Edits to a minibinder against 3-hydroxyacyl-ACP dehydratase

The target was 3-hydroxyacyl-ACP dehydratase from Brumimicrobium aurantiacum, or possibly one domain of it.

Target sequence: MLLKGFYTIKEIVKVSEKEYNAFIHLNKDHEIFLGHFPGNPVVPGVCMVQVLKELTSEITAKKLIMNTSNNIKFMSLINPNTSPEIKLSITLNTDNEDIIKVKNICYIEDKIALKMSVKYSIL

Starting binder, a minibinder of 64 residues: GIKDAYDPKTGEVDLDKLDPDEFEILFGVSDKEKERVKKEVSKETIRTLARLFLYLFDEDFLNQ

Predicted starting complex, target first:
Amino acid sequence: MLLKGFYTIKEIVKVSEKEYNAFIHLNKDHEIFLGHFPGNPVVPGVCMVQVLKELTSEITAKKLIMNTSNNIKFMSLINPNTSPEIKLSITLNTDNEDIIKVKNICYIEDKIALKMSVKYSIL
Amino acid sequence: GIKDAYDPKTGEVDLDKLDPDEFEILFGVSDKEKERVKKEVSKETIRTLARLFLYLFDEDFLNQ
């Protein structure tokens, strides 16, 4: 696993047929934060993309590979020292048997921090 | 882009060759913070993030 110990899953709740809420706790002491940025940690964007992939794989029980057509929008910085609790709203569209389309909104204390639209191919 | 920026032999990344969108995805901060990243983020951390990026986004880096 590329991000060993980066976060823990507190809970994954199915909200509706295609909708899930995942609640995670970031490990503020993870080694990646020592270098990004010393004394003032900020979650790298690529780490949240990996988190979403891992959560989607957990929810679907599928092995996934990310396609090239993705949209990622950053709304605010995520500091694990002050805001380690993240809610990920995850909406899955599986109308195509080979593709999973994911819409994600990451929340910090009910405010949007990150939006992602990602396509995965099922391996 | 990151394929031109990343040296697979050393793991080093030339931050000046990254597209703004790639920079923001890698570091979670605007490319206006580039000088701060050069000064404050270790080469080891940059290498780790770049490998994760390529693992996620580069079909040639991983088996299809």
């Amino acid at each position: 696993m590329l991000l060993k110990g980066f976060y823990t899953i507190k809970e994954i709740v199915k909200v509706s047929e295609k909708e899930y809420n995942a609640f995670i706790h970031l490990n503020k002491d993870h080694e990646i934060f020592l270098g990004h940025f010393p004394g003032n940690p900020v979650v790298p964007g690529v780490c949240m993309v990996q988190v979403l992939k891992e959560l989607t794989s957990e929810i679907t029980a599928k092995k996934l590979i990310m396609n090239t057509s993705n949209n990622i929008k950053f709304m605010s910085l995520i500091n694990p020292n002050t805001s380690p609790e993240i809610k990920l709203s995850i909406t899955l569209n599986t109308d195509n048997e080979d593709i999973i389309k994911v819409k994600n909104i990451c929340y910090i204390e009910d405010k949007i921090a990150l939006k992602m639209s990602v396509k995965y191919s099922i391996l | 882009g990151i394929k031109d920026a990343y040296d697979p032999k050393t793991g080093e990344v030339d931050l000046d060759k990254l597209d703004p969108d790639e920079f923001e995805i890698l570091f979670g901060v605007s490319d206006k913070e580039k000088e701060r990243v050069k000064k404050e983020v270790s080469k080891e951390t940059i290498r780790t993030l770049a490998r994760l990026f390529l693992y996620l986004f580069d079909e040639d880096f991983l088996n299809q």

Every structure and binding outcome described here was computed, not measured.

The first round made the edit L52K in the binder's third helix. This variant was predicted to bind the target worse than the starting design. The leucine had rested against target L2, L3, V46, C47 and Q50, whereas the lysine kept only L2 and L3. A flexible side chain with a charged tip probably suited this largely nonpolar patch poorly. The starting design remained the running best.

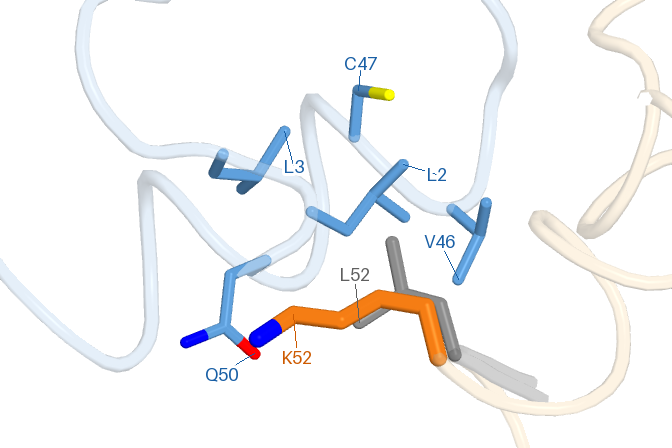
L52K beside target L2, L3, V46, C47 and Q50, with the old side chain in gray, the new one in orange and target residues in blue. These views use one predicted model apiece and draw its polar contacts as dashes; a bond that most other predictions lack is treated as absent in the text.

When L26V was introduced into the binder's first helix, predicted binding was essentially unchanged. The leucine had only grazed target P44, G45 and V46. The valine formed backbone hydrogen bonds with G45 and V46, but binder I25 lost its packing against target V46 and F74, and binder F27 came away from target H36. Gains and losses may have cancelled, and the edit was not kept.

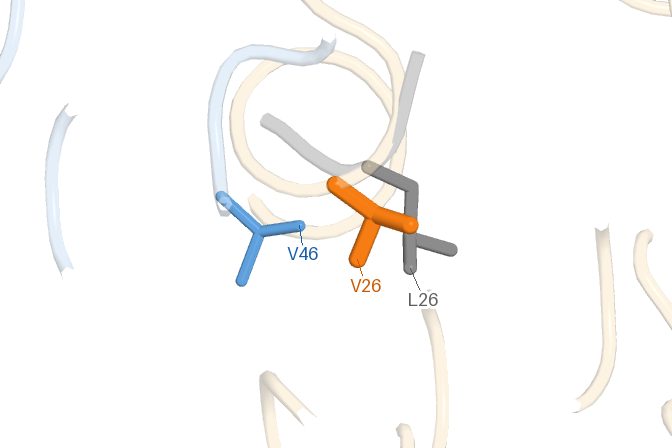
L26V with target V46.

The next variant, I25K, also in the first helix, was expected to bind far less strongly. The isoleucine had formed backbone hydrogen bonds with target G45 and V46 while its side chain lay against V46, I72 and F74. The lysine retained only the V46 hydrogen bond and the I72 contact. Bringing a charge into these hydrophobic surroundings was probably costly and may have unsettled the backbone pairing. The binder kept I25.

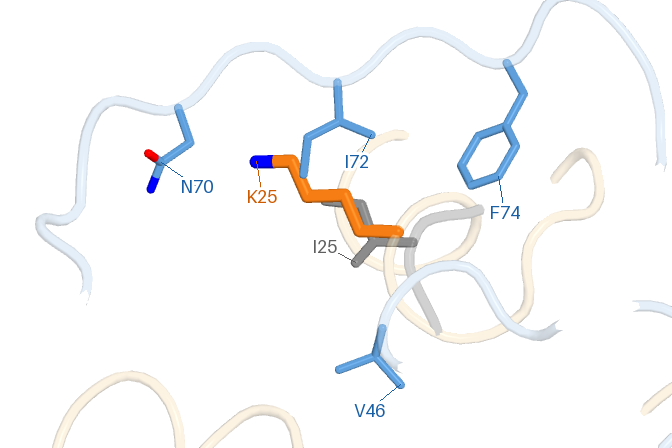
I25K with target V46, N70, I72 and F74.

Further along that helix, F27L was computed to be inconsequential. Both residues hydrogen-bonded to target H36 through their backbone, but only the phenylalanine also leaned against it. Elsewhere, binder S42 gained a backbone hydrogen bond with target G35. The ring at position 27 seemed dispensable, though other adjustments could have masked its loss. The running best stayed as it was.

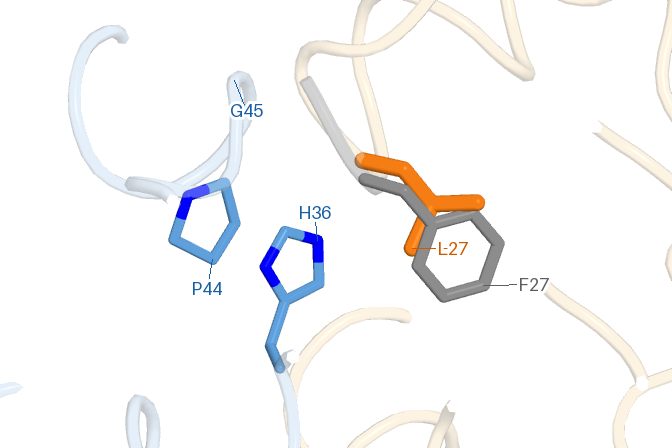
F27L with target H36, P44 and G45.

According to the prediction, F53W in the third helix made the binder no better or worse at holding the target. The phenylalanine had touched target V46, and the tryptophan extended to V49 and M66 as well. Binder F57 lost its own contact with V49, however, so the larger ring may mostly have taken over surface that a neighbour already covered. The edit was not carried forward.

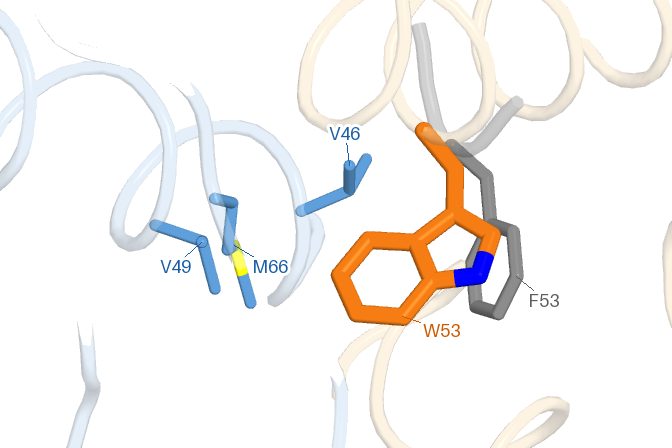
F53W with target V46, V49 and M66.

There was reason to expect that L56K, a turn further along, made binding much weaker. The leucine had sat against V49 and Q50 on a target helix. The lysine left both for target M66, and binder L52 lost target C47 and Q50. The leucine appeared to help seat this stretch of the binder in a way that a long, charged side chain could not, and it was retained.

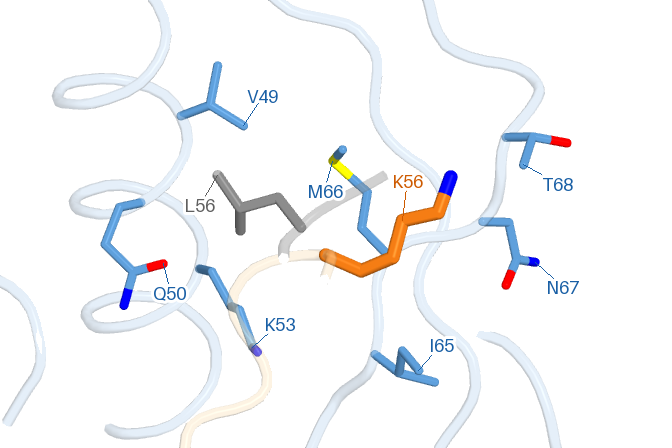
L56K with target V49, Q50, K53, I65, M66, N67 and T68.

The S30P variant, edited in the loop after the binder's first helix, was predicted to bind about as well as the running best. Neither serine nor proline made a lasting contact with the target. Proline restricts the backbone, but that brought no evident benefit or penalty here, and the edit was set aside.

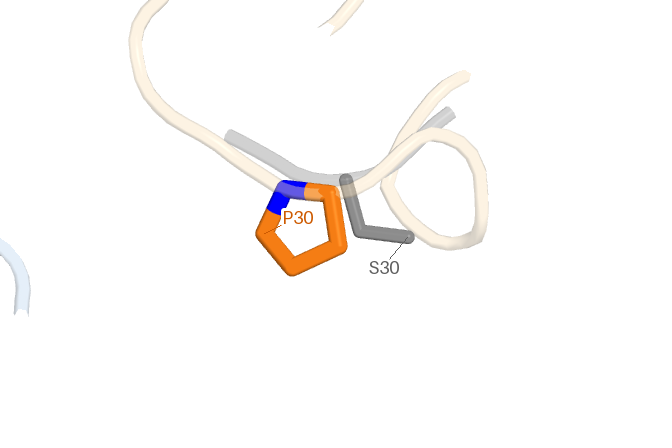
S30P, with no target residue near enough to be drawn.

When L56W was introduced into the running best, modelled binding was greatly weakened. Where leucine had touched target V49 and Q50, tryptophan lay against V46, V49 and M66, hydrogen-bonded to Q50 and paired its backbone with M66. Those additions did not explain the result, although binder I25 lost target V46 and F74 and binder L52 lost target C47. Together with L56K, this suggested that the site preferred a nonpolar side chain of moderate size. L56 again stayed.

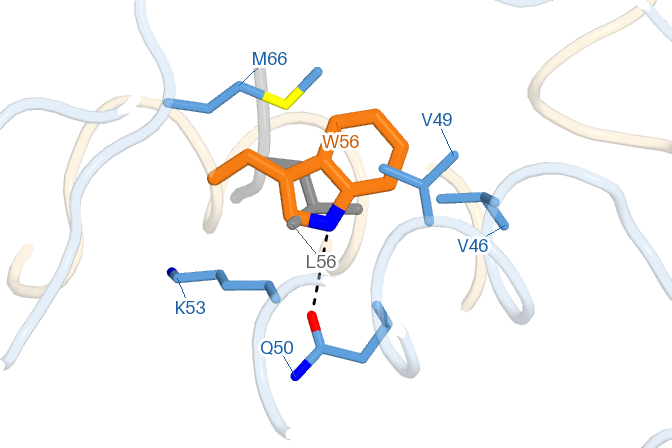
L56W with target V46, V49, Q50, K53 and M66.

The S42L variant, edited in the loop leading into the binder's third helix, was predicted to bind more strongly. The serine had scarcely reached target G35. The leucine nestled against G35 and P38 and formed a backbone hydrogen bond with G35, while binder T48 gained a contact with target I32. A similar hydrogen bond had appeared in F27L without a net benefit, so nonpolar cover over this glycine and proline was the likelier reason for the gain. S42L became the running best.

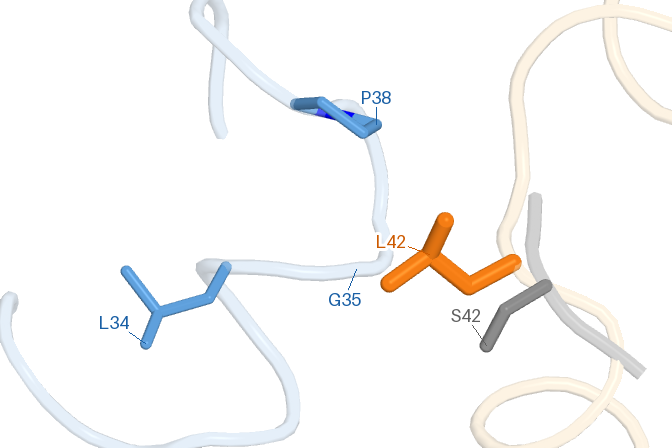
S42L with target L34, G35 and P38.

On that background, F57S in the third helix was computed to be strongly detrimental. The phenylalanine had spanned target V49, M66 and I72, while the serine held no stable contact. The binder shifted on the target, with binder L26 and V29 finding new contacts and binder I25, R36 and V41 losing old ones. The ring probably anchored this end of the helix on a hydrophobic surface that a small polar group could not cover. F57 was kept.

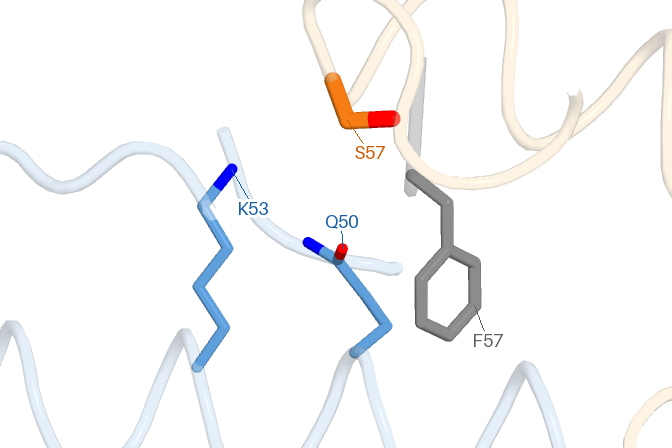
F57S with target Q50 and K53, the old binder laid onto the new pose.

According to the prediction, V41H, in the same loop as L42, made the binder worse at holding the target. The valine had touched target H36 and F37. The histidine kept both, added G35, and hydrogen-bonded to H36 and the G35 backbone. However, binder L42 lost its backbone hydrogen bond with G35, and binder R36 left target F37. The larger, polar ring may have made its contacts at its neighbours' expense. The running best remained S42L.

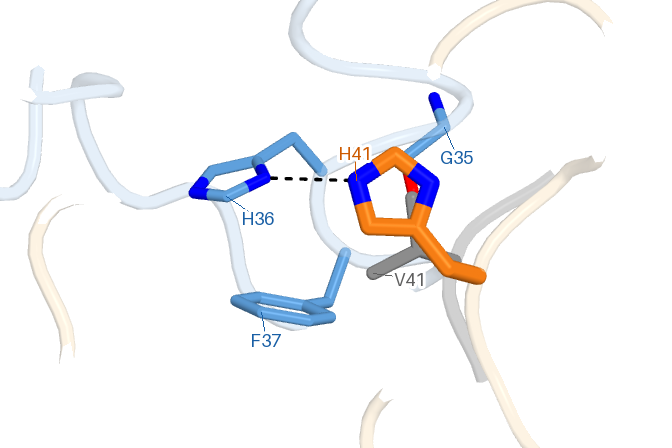
V41H with target G35, H36 and F37.

There was reason to expect that E40T, in the binder's second helix, made binding stronger. The glutamate had lain against target F37, whereas the threonine only brushed G35, F37 and P38. Other contacts were lost too, including binder R36 with target F37 and binder V41 with target H36, so the contacts did not account for the gain. Removing a negative charge from beside an aromatic ring was one possible reason. The edit was kept, making S42L/E40T the running best.

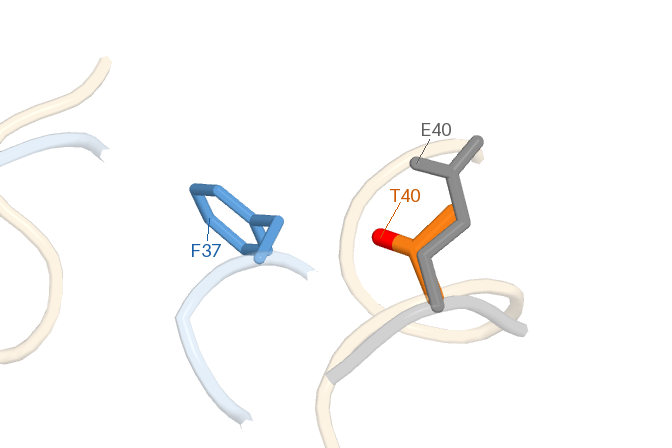
E40T with target F37.

The V29A variant, edited in the loop after the first helix, was predicted to bind worse. In the running best, the valine touched target L77, having been against target F37 in the starting design. The alanine made no persistent contact. It was probably too short to reach these hydrophobic loop residues, and binder I25 regaining target V46 did not compensate. V29 stayed.

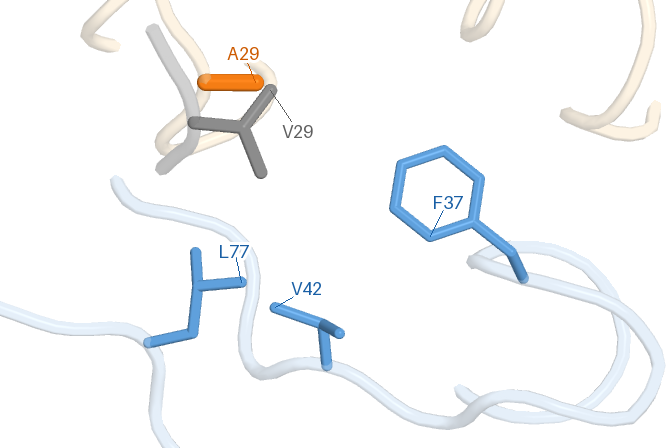
V29A with target F37, V42 and L77.

When I25T was introduced into the running best, predicted binding was weakened. The threonine preserved the backbone hydrogen bonds with target G45 and V46 but lost the isoleucine's contact with I72. Threonine branches like isoleucine but is shorter and carries a hydroxyl, so the result suggested that nonpolar reach mattered even with the backbone pairing intact. The edit was dropped.

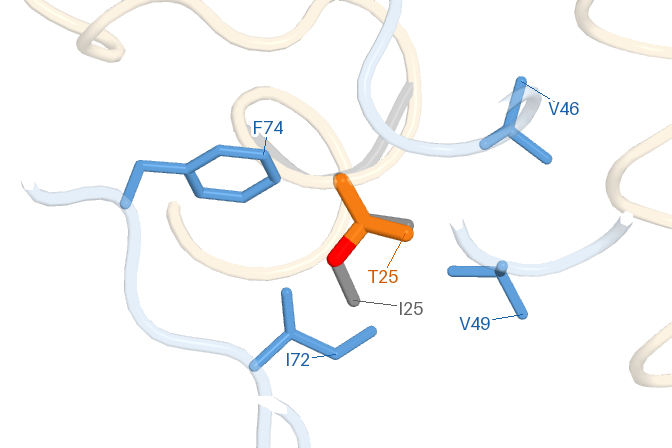
I25T with target V46, V49, I72 and F74.

At the same position, the I25H variant was expected to bind far less strongly. The histidine kept target I72 and added F74, but of the backbone hydrogen bonds only the one with V46 survived. Lysine had also lost the G45 bond and suffered a large predicted setback, while threonine had kept it and suffered less. The site therefore seemed to need a hydrophobic side chain that also let the backbone sit close. I25 was retained.

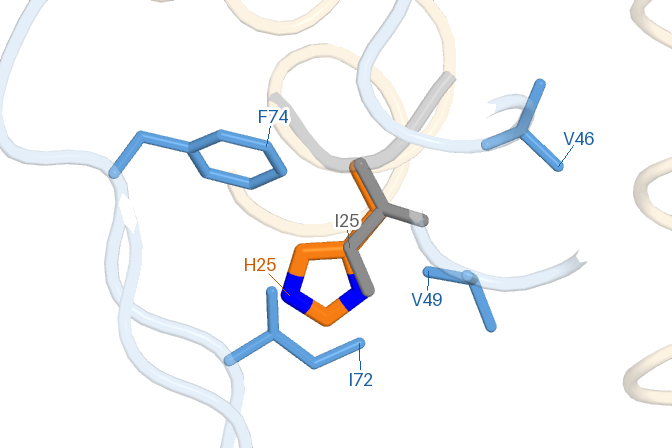
I25H with target V46, V49, I72 and F74.

In the third helix, L49F was computed to be detrimental. The leucine had fitted against target P44 and V46, and the phenylalanine added I32 and H36. Meanwhile binder V41 lost target F37, binder L42 lost its hydrogen bond with target G35, and binder V29 moved from target L77 to F37. The extra bulk may have nudged the nearby binder loops out of a better arrangement. The edit was not kept.

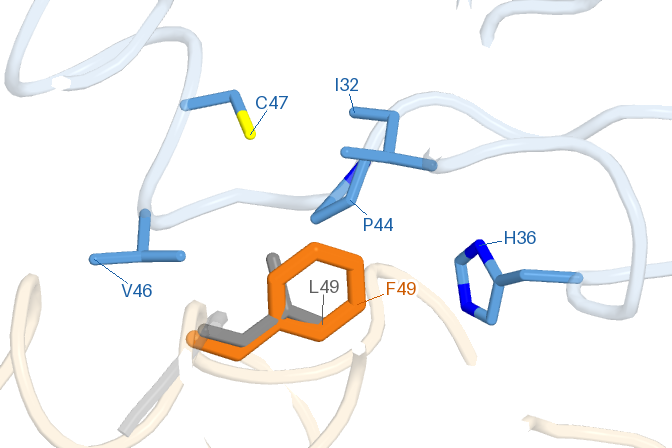
L49F with target I32, H36, P44, V46 and C47.

The best design overall was S42L/E40T. It was predicted to bind better than the starting design, and its interface was modelled with confidence.

Final binder sequence: GIKDAYDPKTGEVDLDKLDPDEFEILFGVSDKEKERVKKTVLKETIRTLARLFLYLFDEDFLNQ

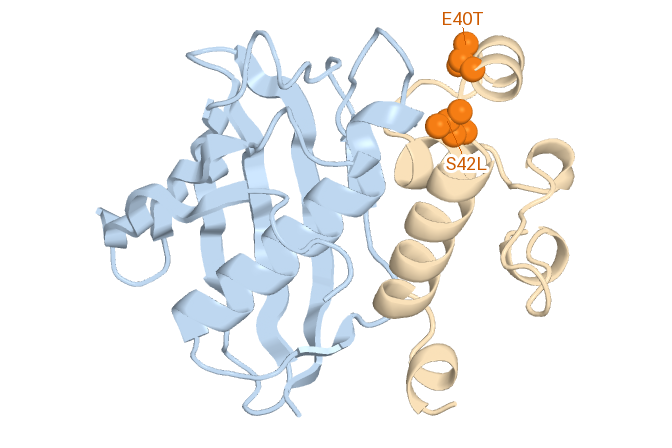
The whole final complex, with the target in pale blue, the binder in pale orange and the side chains that differ from the start as orange spheres.

The predictions favored a mostly hydrophobic interface held in register by backbone hydrogen bonds. At binder position 25 they favored isoleucine, reaching target I72 while its backbone paired with G45 and V46. Along the third helix they favored leucine at 49 against target P44 and V46, at 52 against L2, L3, V46, C47 and Q50, and at 56 against V49, Q50 and M66, with phenylalanine at 57 over V49 and M66. Around the target's loops they favored valine at binder 29 for L77, valine at 41 for F37, leucine at 42 for G35 and P38, and threonine over glutamate at 40. Binder positions 26, 27, 30 and 53 tolerated the one substitution tried at each.

The changes to avoid, by these predictions, were charged or polar side chains at binder positions 25, 52, 56 and 57, a shorter side chain at 29, and bulky rings at 41, 49 and 56. Those rings touched more of the target yet lowered predicted binding, so added contact looked worthwhile only where it left the neighbouring packing and backbone hydrogen bonds in place.